Designing a minibinder against bacterial adenylate kinase

The target, adenylate kinase: MPDKDLFVVFTGAPGCGKGTQARILCEKAGICHLSTGEMLRAEIKRETPLGKELKMALDDGGFASDELIIRMVEERIGKEDCRHGFLLDGFPRTLNQAEILEGMLAEKRQKLDAVIEIQVPDEIIMERILGRYACMKCGRGYHDKFLKPKIYGVCDECGGTEFSRRHDDNRTTVHNRLVNFRALTYPTIPFFEKKGLLRCVDGTGTIEAVAGKIERVLGLTE

The starting binder, 94 residues long: QLGKYISLKTAKKLKKKMEKKIRKEYKKSDKPLSDKKKVKLLQEFYKLAEAKAGKGKKSSFKGGEKPIDLSSFLEKEINEFSKLFNELDKEKQQ

Predicted complex (target, then binder):
């Protein structure tokens, strides 16, 4: 059953747990986790011609063009370790990007197996983001309600005692990001649905329960 | 492969047009705009920008006009309009 190649996209509102679920699935299925944020940083750090173009675009306070992003994705998926599958996380973010991605894969005679929409009500997203914080030393994530250190004020992973929250983890900023997602990214949902690729997953509950739901919709369990 | 682009001149014009429209919507009411109205305004901006976008590479531009990638333009400006929504919402709540 797990012998099949797997090519997927994860999508969902900010705070839906997309990144966490992506890491779990990629580790379990043995496929590449293609986080566009991580790929951007890696290209810039390597100082490739592409990395220099990306750095210039971001240094101006802008966003990387679709051409740069798709070149980055194309180069990455062409590597041998992605031969049997990948999960795209953070791309596409617009309908135009979704169309470009489809065209690029078609040229390579590749197809997506599914697009997973991780669905979480706005109220739960708000609670997740407003309550989260992280250890400053090691980056381990915590939550005011759902995941606290075993010893108050002491990180379970590294013993660090300094914690931080993102300055943009506030009600107004999160609200704006949800509105922007609905205006900009959500139109990719009917695009993929029309092609028979969309799989909706209830993203509420424990991390393990959501991972199980994802595996079931992908046909990876009994 | 081919992306979509918009000229700097057109981008500035669309930005000003949408900013004026947002301010007009706030003048119609004593209350902040609903999320539904905000999404509609942003989607209208999306459609207008897409309608003005051309296909092709940056090198097809002439006359020294700098091409702007459609998706990055949309992401940037929608973030800026969200800041404008926040400012105008605060004015209506005071």
């Amino acid at each position: 059953m797990p012998d099949k190649d797997l090519f997927v996209v994860f999508t969902g509102a900010p705070g839906c747990g997309k990144g966490t679920q992506a890491r779990i699935l990629c580790e379990k299925a043995g496929i590449c986790h293609l986080s566009t944020g991580e790929m951007l940083r890696a290209e810039i750090k390597r100082e490739t011609p592409l990395g220099k173009e990306l750095k210039m675009a971001l240094d101006d306070g802008g966003f990387a063009s679709d051409e740069l992003i798709i070149r980055m994705v194309e180069e990455r998926i062409g590597k041998e370790d992605c031969r049997h599958g990948f999960l795209l996380d953070g791309f596409p973010r617009t309908l135009n990007q979704a169309e470009i991605l489809e065209g690029m894969l078609a040229e390579k005679r590749q197809k997506l197996d599914a697009v997973i929409e991780i669905q979480v009500p706005d109220e739960i997203i708000m609670e997740r983001i407003l309550g989260r914080y992280a250890c400053m030393k090691c980056g381990r994530g915590y939550h005011d309600k759902f995941l606290k250190p075993k010893i108050y004020g002491v990180c379970d992973e590294c013993g660090g005692t300094e914690f931080s929250r993102r300055h943009d983890d506030n009600r107004t900023t999160v609200h704006n990001r949800l509105v922007n997602f609905r205006a900009l990214t959500y139109p990719t949902i009917p695009f993929f649905e029309k092609k028979g690729l969309l799989r909706c997953v209830d993203g509420t509950g424990t991390i393990e329960a959501v991972a199980g739901k994802i595996e079931r919709v992908l046909g990876l369990t009994e | 492969q081919l992306g979509k682009y918009i000229s700097l001149k057109t981008a500035k014009k669309l930005k000003k047009k949408m900013e004026k429209k947002i301010r007009k919507e706030y003048k119609k009411s004593d209350k902040p705009l609903s999320d539904k109205k905000k999404v509609k305004l942003l989607q209208e901006f999306y459609k207008l920008a897409e309608a003005k976008a051309g296909k092709g590479k940056k090198s097809s531009f002439k006359g020294g006009e700098k091409p702007i990638d459609l998706s990055s333009f949309l992401e940037k400006e929608i973030n800026e309009f969200s800041k404008l929504f926040n400012e105008l919402d605060k004015e209506k709540q005071q």

The site spans the target's loops at F63 to S65 and R93 to T94, helical residues beside them, and a helical stretch from T172 to P187. The binder meets it mainly with its second and third helices. Nothing here is measured: structures and binding effects alike are computational predictions. Each variant edits the best binder so far, called the incumbent, and is compared with it.

To begin with a basic question, what does L2A+Q43L do to affinity for the target?

Prediction: It reduces it sharply. The binder's L2 only grazes target I100, while its Q43 rests on target A183. The variant has no reliable bound model, so neither edit can be singled out.

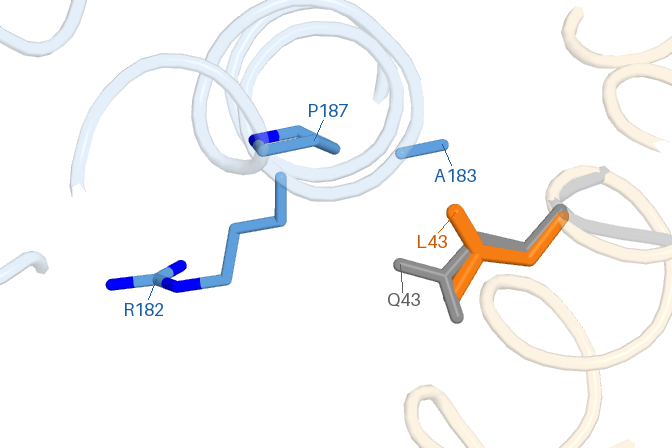
Q43L, overlaid on the earlier design's pose near target R182, A183 and P187, with the old side chain gray, the new one orange and target residues blue. These views use one predicted model apiece and draw its polar contacts as dashes; the text goes by what most predictions agree on, which may be fewer bonds.

Is D35L+E75Y a stronger binder than the incumbent, or a weaker one?

Prediction: Neither; it binds about equally. Binder position 35 trades a hydrogen bond to target H175 for packing on H175, L178 and V179. Tyrosine at 75 gives up the salt bridge to target R93 but lies against F63, R93, T94 and L184. Added packing may offset the lost polar bonds.

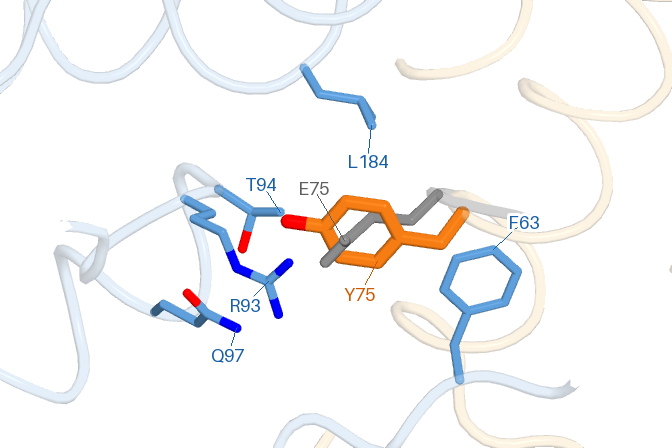
E75Y among target F63, R93, T94, Q97 and L184.

Could D69M+E75W give the binder a tighter hold?

Prediction: No, a far looser one. The edits remove an aspartate that hydrogen-bonds to the backbone of target D66, despite their like charges, and the glutamate paired with target R93. No dependable complex emerges to show which matters.

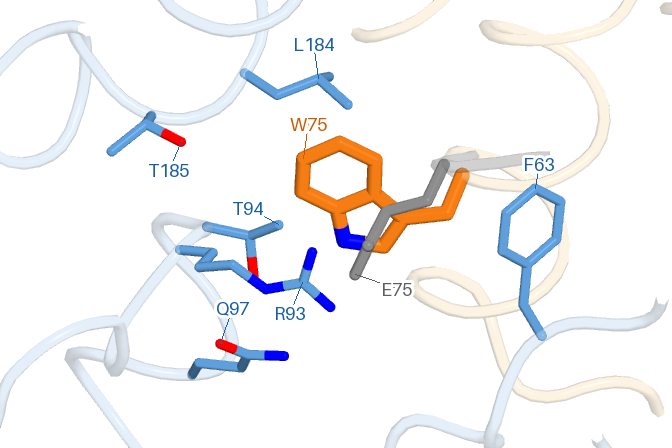
E75W near target F63, R93 and L184.

Should Y46W+E75V be avoided?

Prediction: Yes, binding drops steeply. The binder's Y46 bonds to the backbone of target L95 and touches L184. Tryptophan lacks its hydroxyl, and valine at 75 is a poor helix former, but with the placement uncertain these remain guesses.

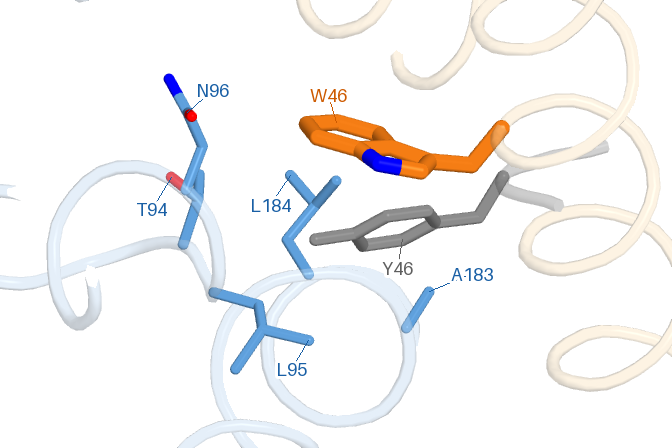
Y46W beside target L95, N96 and L184.

What does L42M+S82P do to affinity?

Prediction: It lowers it greatly. In the incumbent, L42 sits on target A183 and S82 hydrogen-bonds to target N180. The variant finds no convincing position, plausibly because proline disrupts the third helix.

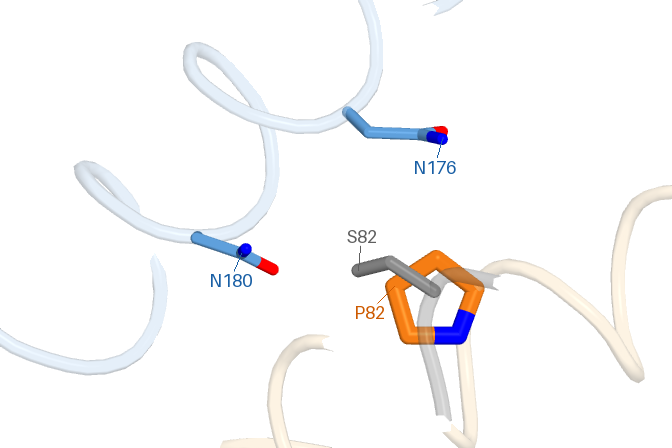
S82P facing target N176 and N180.

Which better describes V39P+E75S, stronger or weaker?

Prediction: Neither; it is roughly equivalent. This proline, in the second helix, keeps valine's contact with target R182 and adds A183. Serine at 75 retains only target F63, so the R93 salt bridge again looks dispensable.

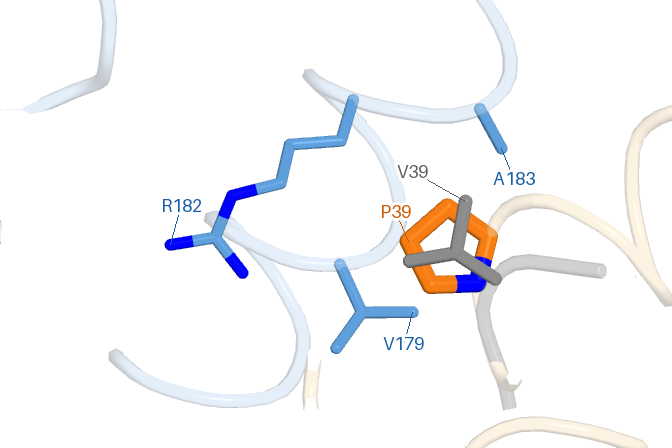
V39P beside target V179, R182 and A183.

Could E75M+S82N tighten the hold?

Prediction: Yes, it holds more tightly. Methionine drops the salt bridge but keeps target F63 and L184, nonpolar neighbors that suit it. Asparagine, like serine, touches target N176 and bonds to N180. The binder's Q43 also gains a bond to the backbone of target A183, while other bonds are lost. This variant becomes the incumbent.

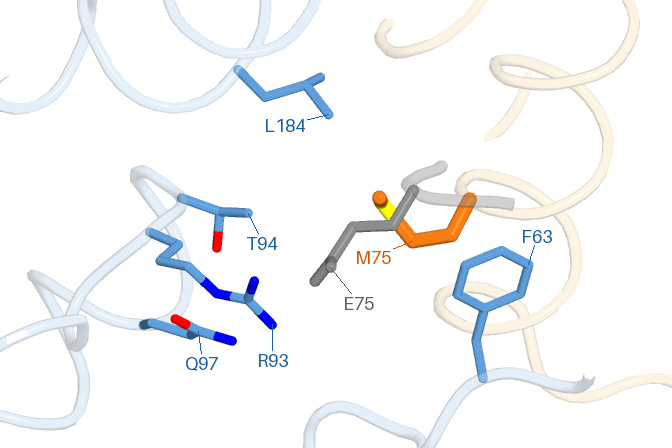
E75M among target F63, R93 and L184.

Is L2R+S71K one to avoid?

Prediction: Yes, binding falls a long way. Arginine in the binder's opening loop gains a salt bridge with target E74 and contact with I100. Lysine at 71 moves a backbone hydrogen bond from target D66 to A64. These reasonable-looking contacts do not explain the loss.

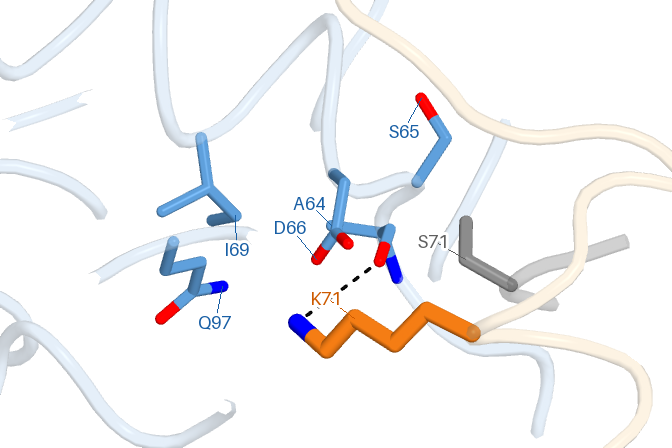
S71K near target A64, S65 and D66.

How does L33V+M75E affect affinity?

Prediction: It leaves it about unchanged. Binder loop position 33 has no lasting target contact either way. Glutamate at 75 regains the bridge to target R93 and loses L184, apparently an even trade. The incumbent keeps M75.

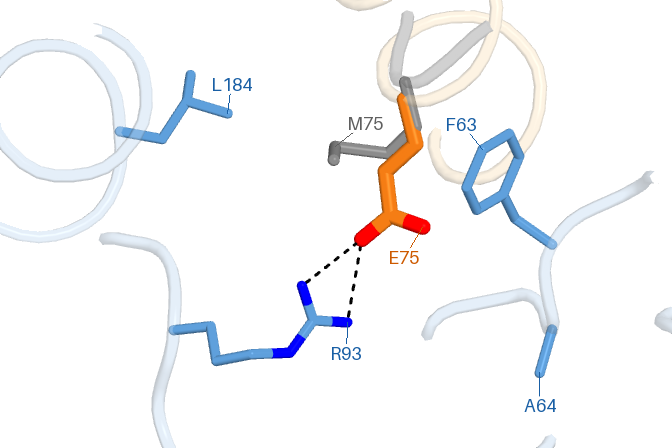
M75E with target F63, A64, R93 and L184.

Is I78F+N82F the stronger binder, or the weaker?

Prediction: The stronger. Phenylalanine at 78 extends isoleucine's coverage of target L184 to A183. At 82, the hydrogen bond to target N180 gives way to packing across N176, V179 and N180. The rings probably bury more of this partly nonpolar helix face, and both pass into the new incumbent.

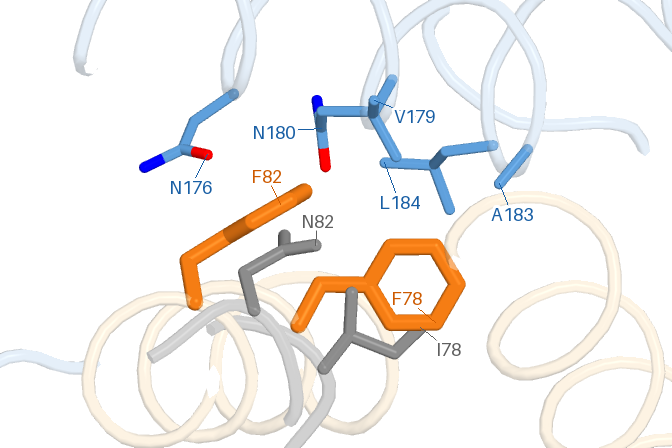
N82F and I78F along target N176, V179, N180, A183 and L184.

Might K4Q+F82Y grip the target more firmly?

Prediction: No, far less firmly. The binder's K4 touches target N96, and tyrosine merely adds a hydroxyl to the ring lying on target N176, V179 and N180. Yet no trustworthy binding arrangement results, leaving the cause open.

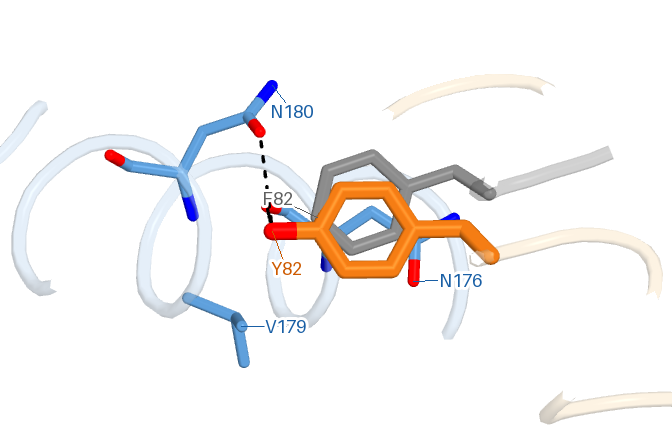
F82Y beside target N176, V179 and N180.

Should we steer clear of M75W+K76T?

Prediction: Yes, binding suffers badly. Both original residues lean on target F63, and M75 also meets R93. As with the earlier tryptophan at 75, the complex is unresolved. That ring may be too large, though it is never tested alone.

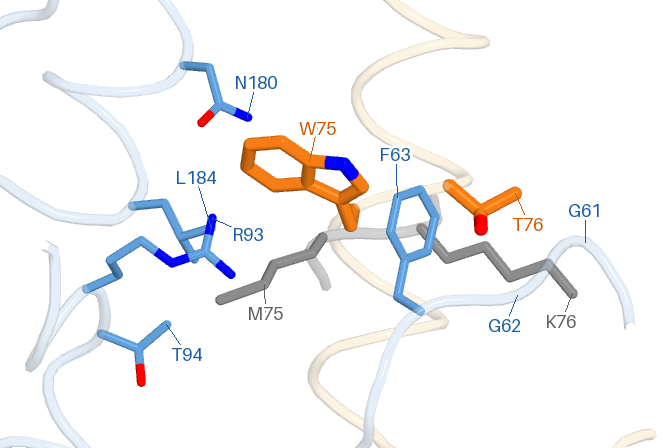
M75W and K76T near target F63, R93 and L184.

What happens to affinity with L74Y+F82V?

Prediction: It falls sharply. Binder position 74 touches target L184 before and after. Valine at 82 reaches only target N176, and the binder's D35 and V39 lose target V179. Thinner coverage there may contribute.

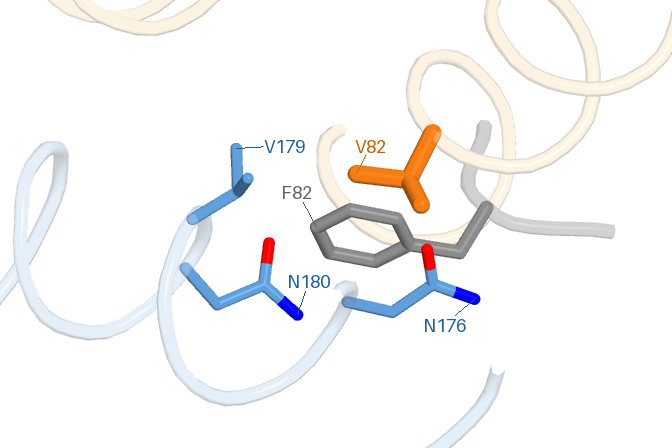
F82V opposite target N176, V179 and N180.

Does M75I+N86L bind more strongly or more weakly?

Prediction: Much more weakly. Isoleucine keeps target F63 and R93 and adds T94. Leucine at 86 swaps a hydrogen bond to target N176 for contact with T172, while the binder's F82 slips off target V179 and N180, suggesting a displaced helix end.

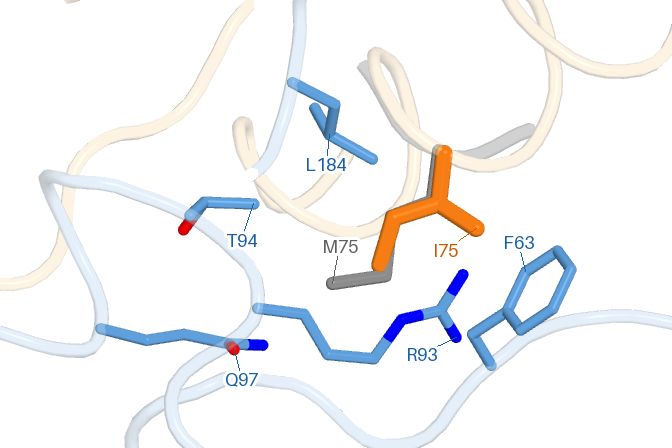
M75I among target F63, R93 and T94.

Could K38L+F82N give a tighter hold?

Prediction: Yes, a tighter one. Lysine at 38 hardly reaches target V179, whereas leucine settles against it, a good nonpolar match. Asparagine at 82 restores the hydrogen bond to target N180, which the binder's N79 and F78 now also engage. Leucine may take over the ring's job of covering V179, freeing position 82 to be polar. This is now the incumbent.

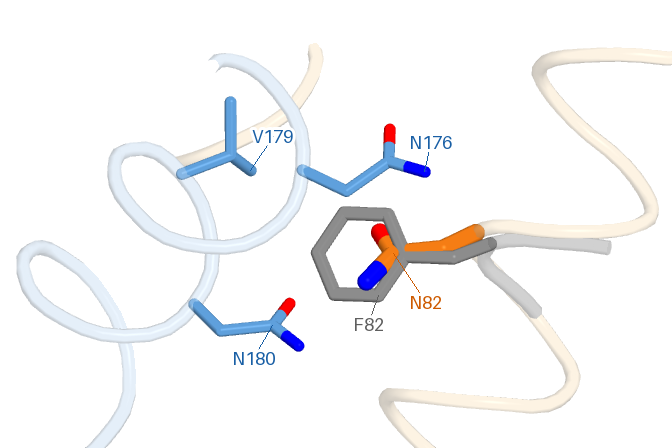
F82N facing target N176, V179 and N180.

Is D35N+K76M best avoided?

Prediction: Yes, binding weakens greatly. Position 35 still bonds to target H175, and 76 still touches target F63, although the binder's M75 loses target L184. Both edits remove a charge, but the contacts offer no clear explanation.

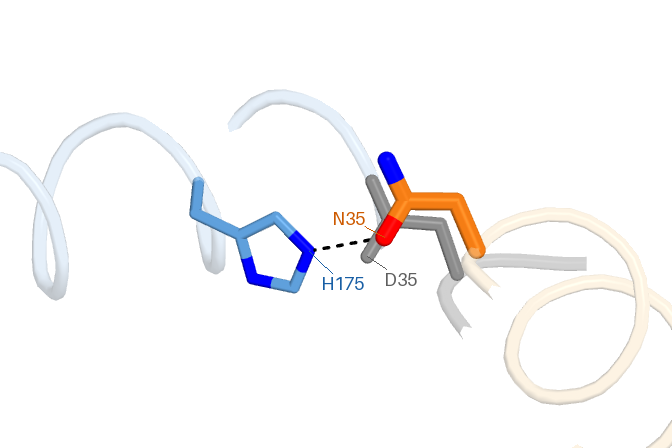
D35N beside target H175.

What does M75D+N82Y do to affinity?

Prediction: It cuts it heavily. Aspartate keeps only target F63, losing R93 and L184. Tyrosine touches target V179 and bonds to the backbone at N176 and N180, but the binder's Y46 loses its bond to target L95. A short, charged side chain beside F63 may be costly, though tyrosine at 82 has also accompanied an earlier predicted drop.

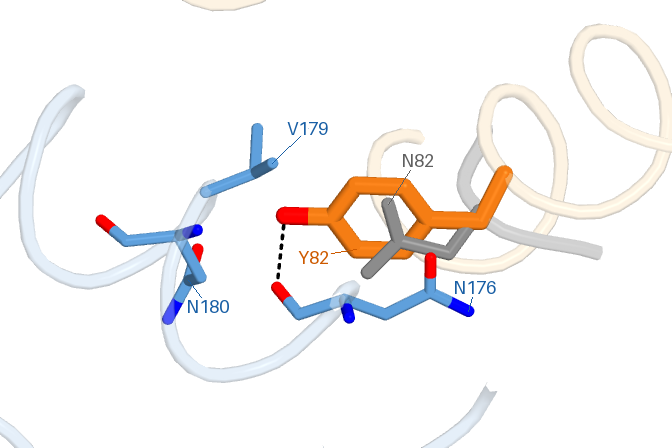
N82Y against target N176, V179 and N180.

Is D69W+F78D stronger than the incumbent, or weaker?

Prediction: Far weaker. Tryptophan, on a binder strand, removes the like-charge pairing with target D66 and lies against D66, E67 and I70, but forfeits the backbone hydrogen bond. Aspartate at 78 keeps target N180 and abandons A183 and L184, probably a poor exchange on a nonpolar patch.

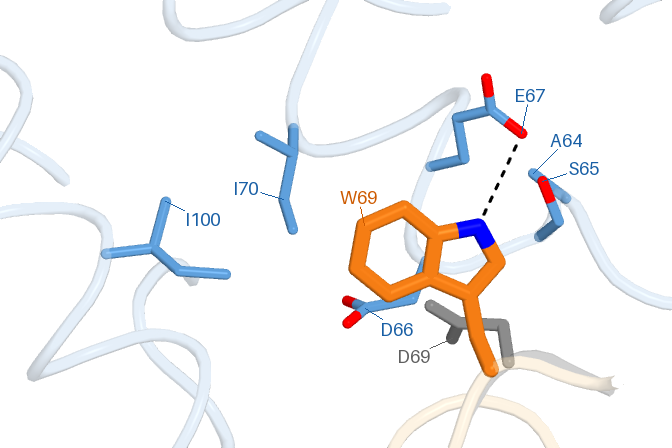
D69W near target S65, D66, E67 and I70.

The best design overall carries K38L+E75M+I78F+S82N and is predicted to bind far better than the start, with a confidently modelled interface: QLGKYISLKTAKKLKKKMEKKIRKEYKKSDKPLSDKKLVKLLQEFYKLAEAKAGKGKKSSFKGGEKPIDLSSFLMKEFNEFNKLFNELDKEKQQ

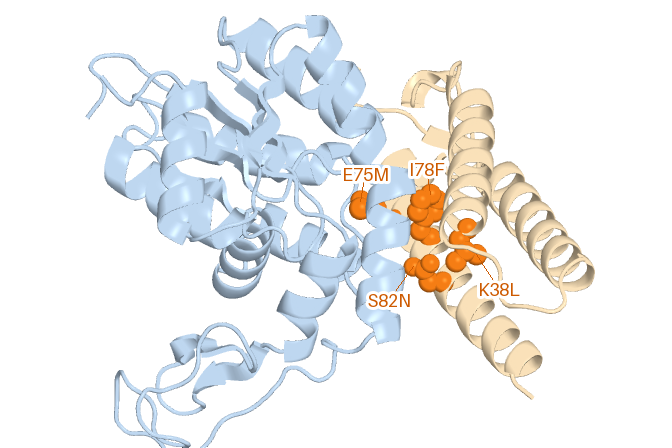
The whole final complex, target pale blue and binder pale orange, with side chains that differ from the start as orange spheres.

So what does this target want? The predictions favor nonpolar cover for its V179, A183 and L184, supplied by the binder's L38, V39, L42, Y46, L74 and F78. Beside that patch they favor polar partners: binder N79 and N82 for target N180, D35 for target H175, and D69 and S71 for target D66, with the Y46 hydroxyl available to the backbone of target L95. Binder positions 72, 75 and 76 lie against target F63. Methionine suits 75, but glutamate appears comparable, so the salt bridge to target R93 seems optional.

The predictions discourage tryptophan, aspartate, valine or isoleucine at binder position 75; proline, valine or tyrosine at 82; aspartate at 78; and large nonpolar replacements for D69. Because every edit comes paired with another, these cautions describe the combinations tried and prove nothing against any single residue.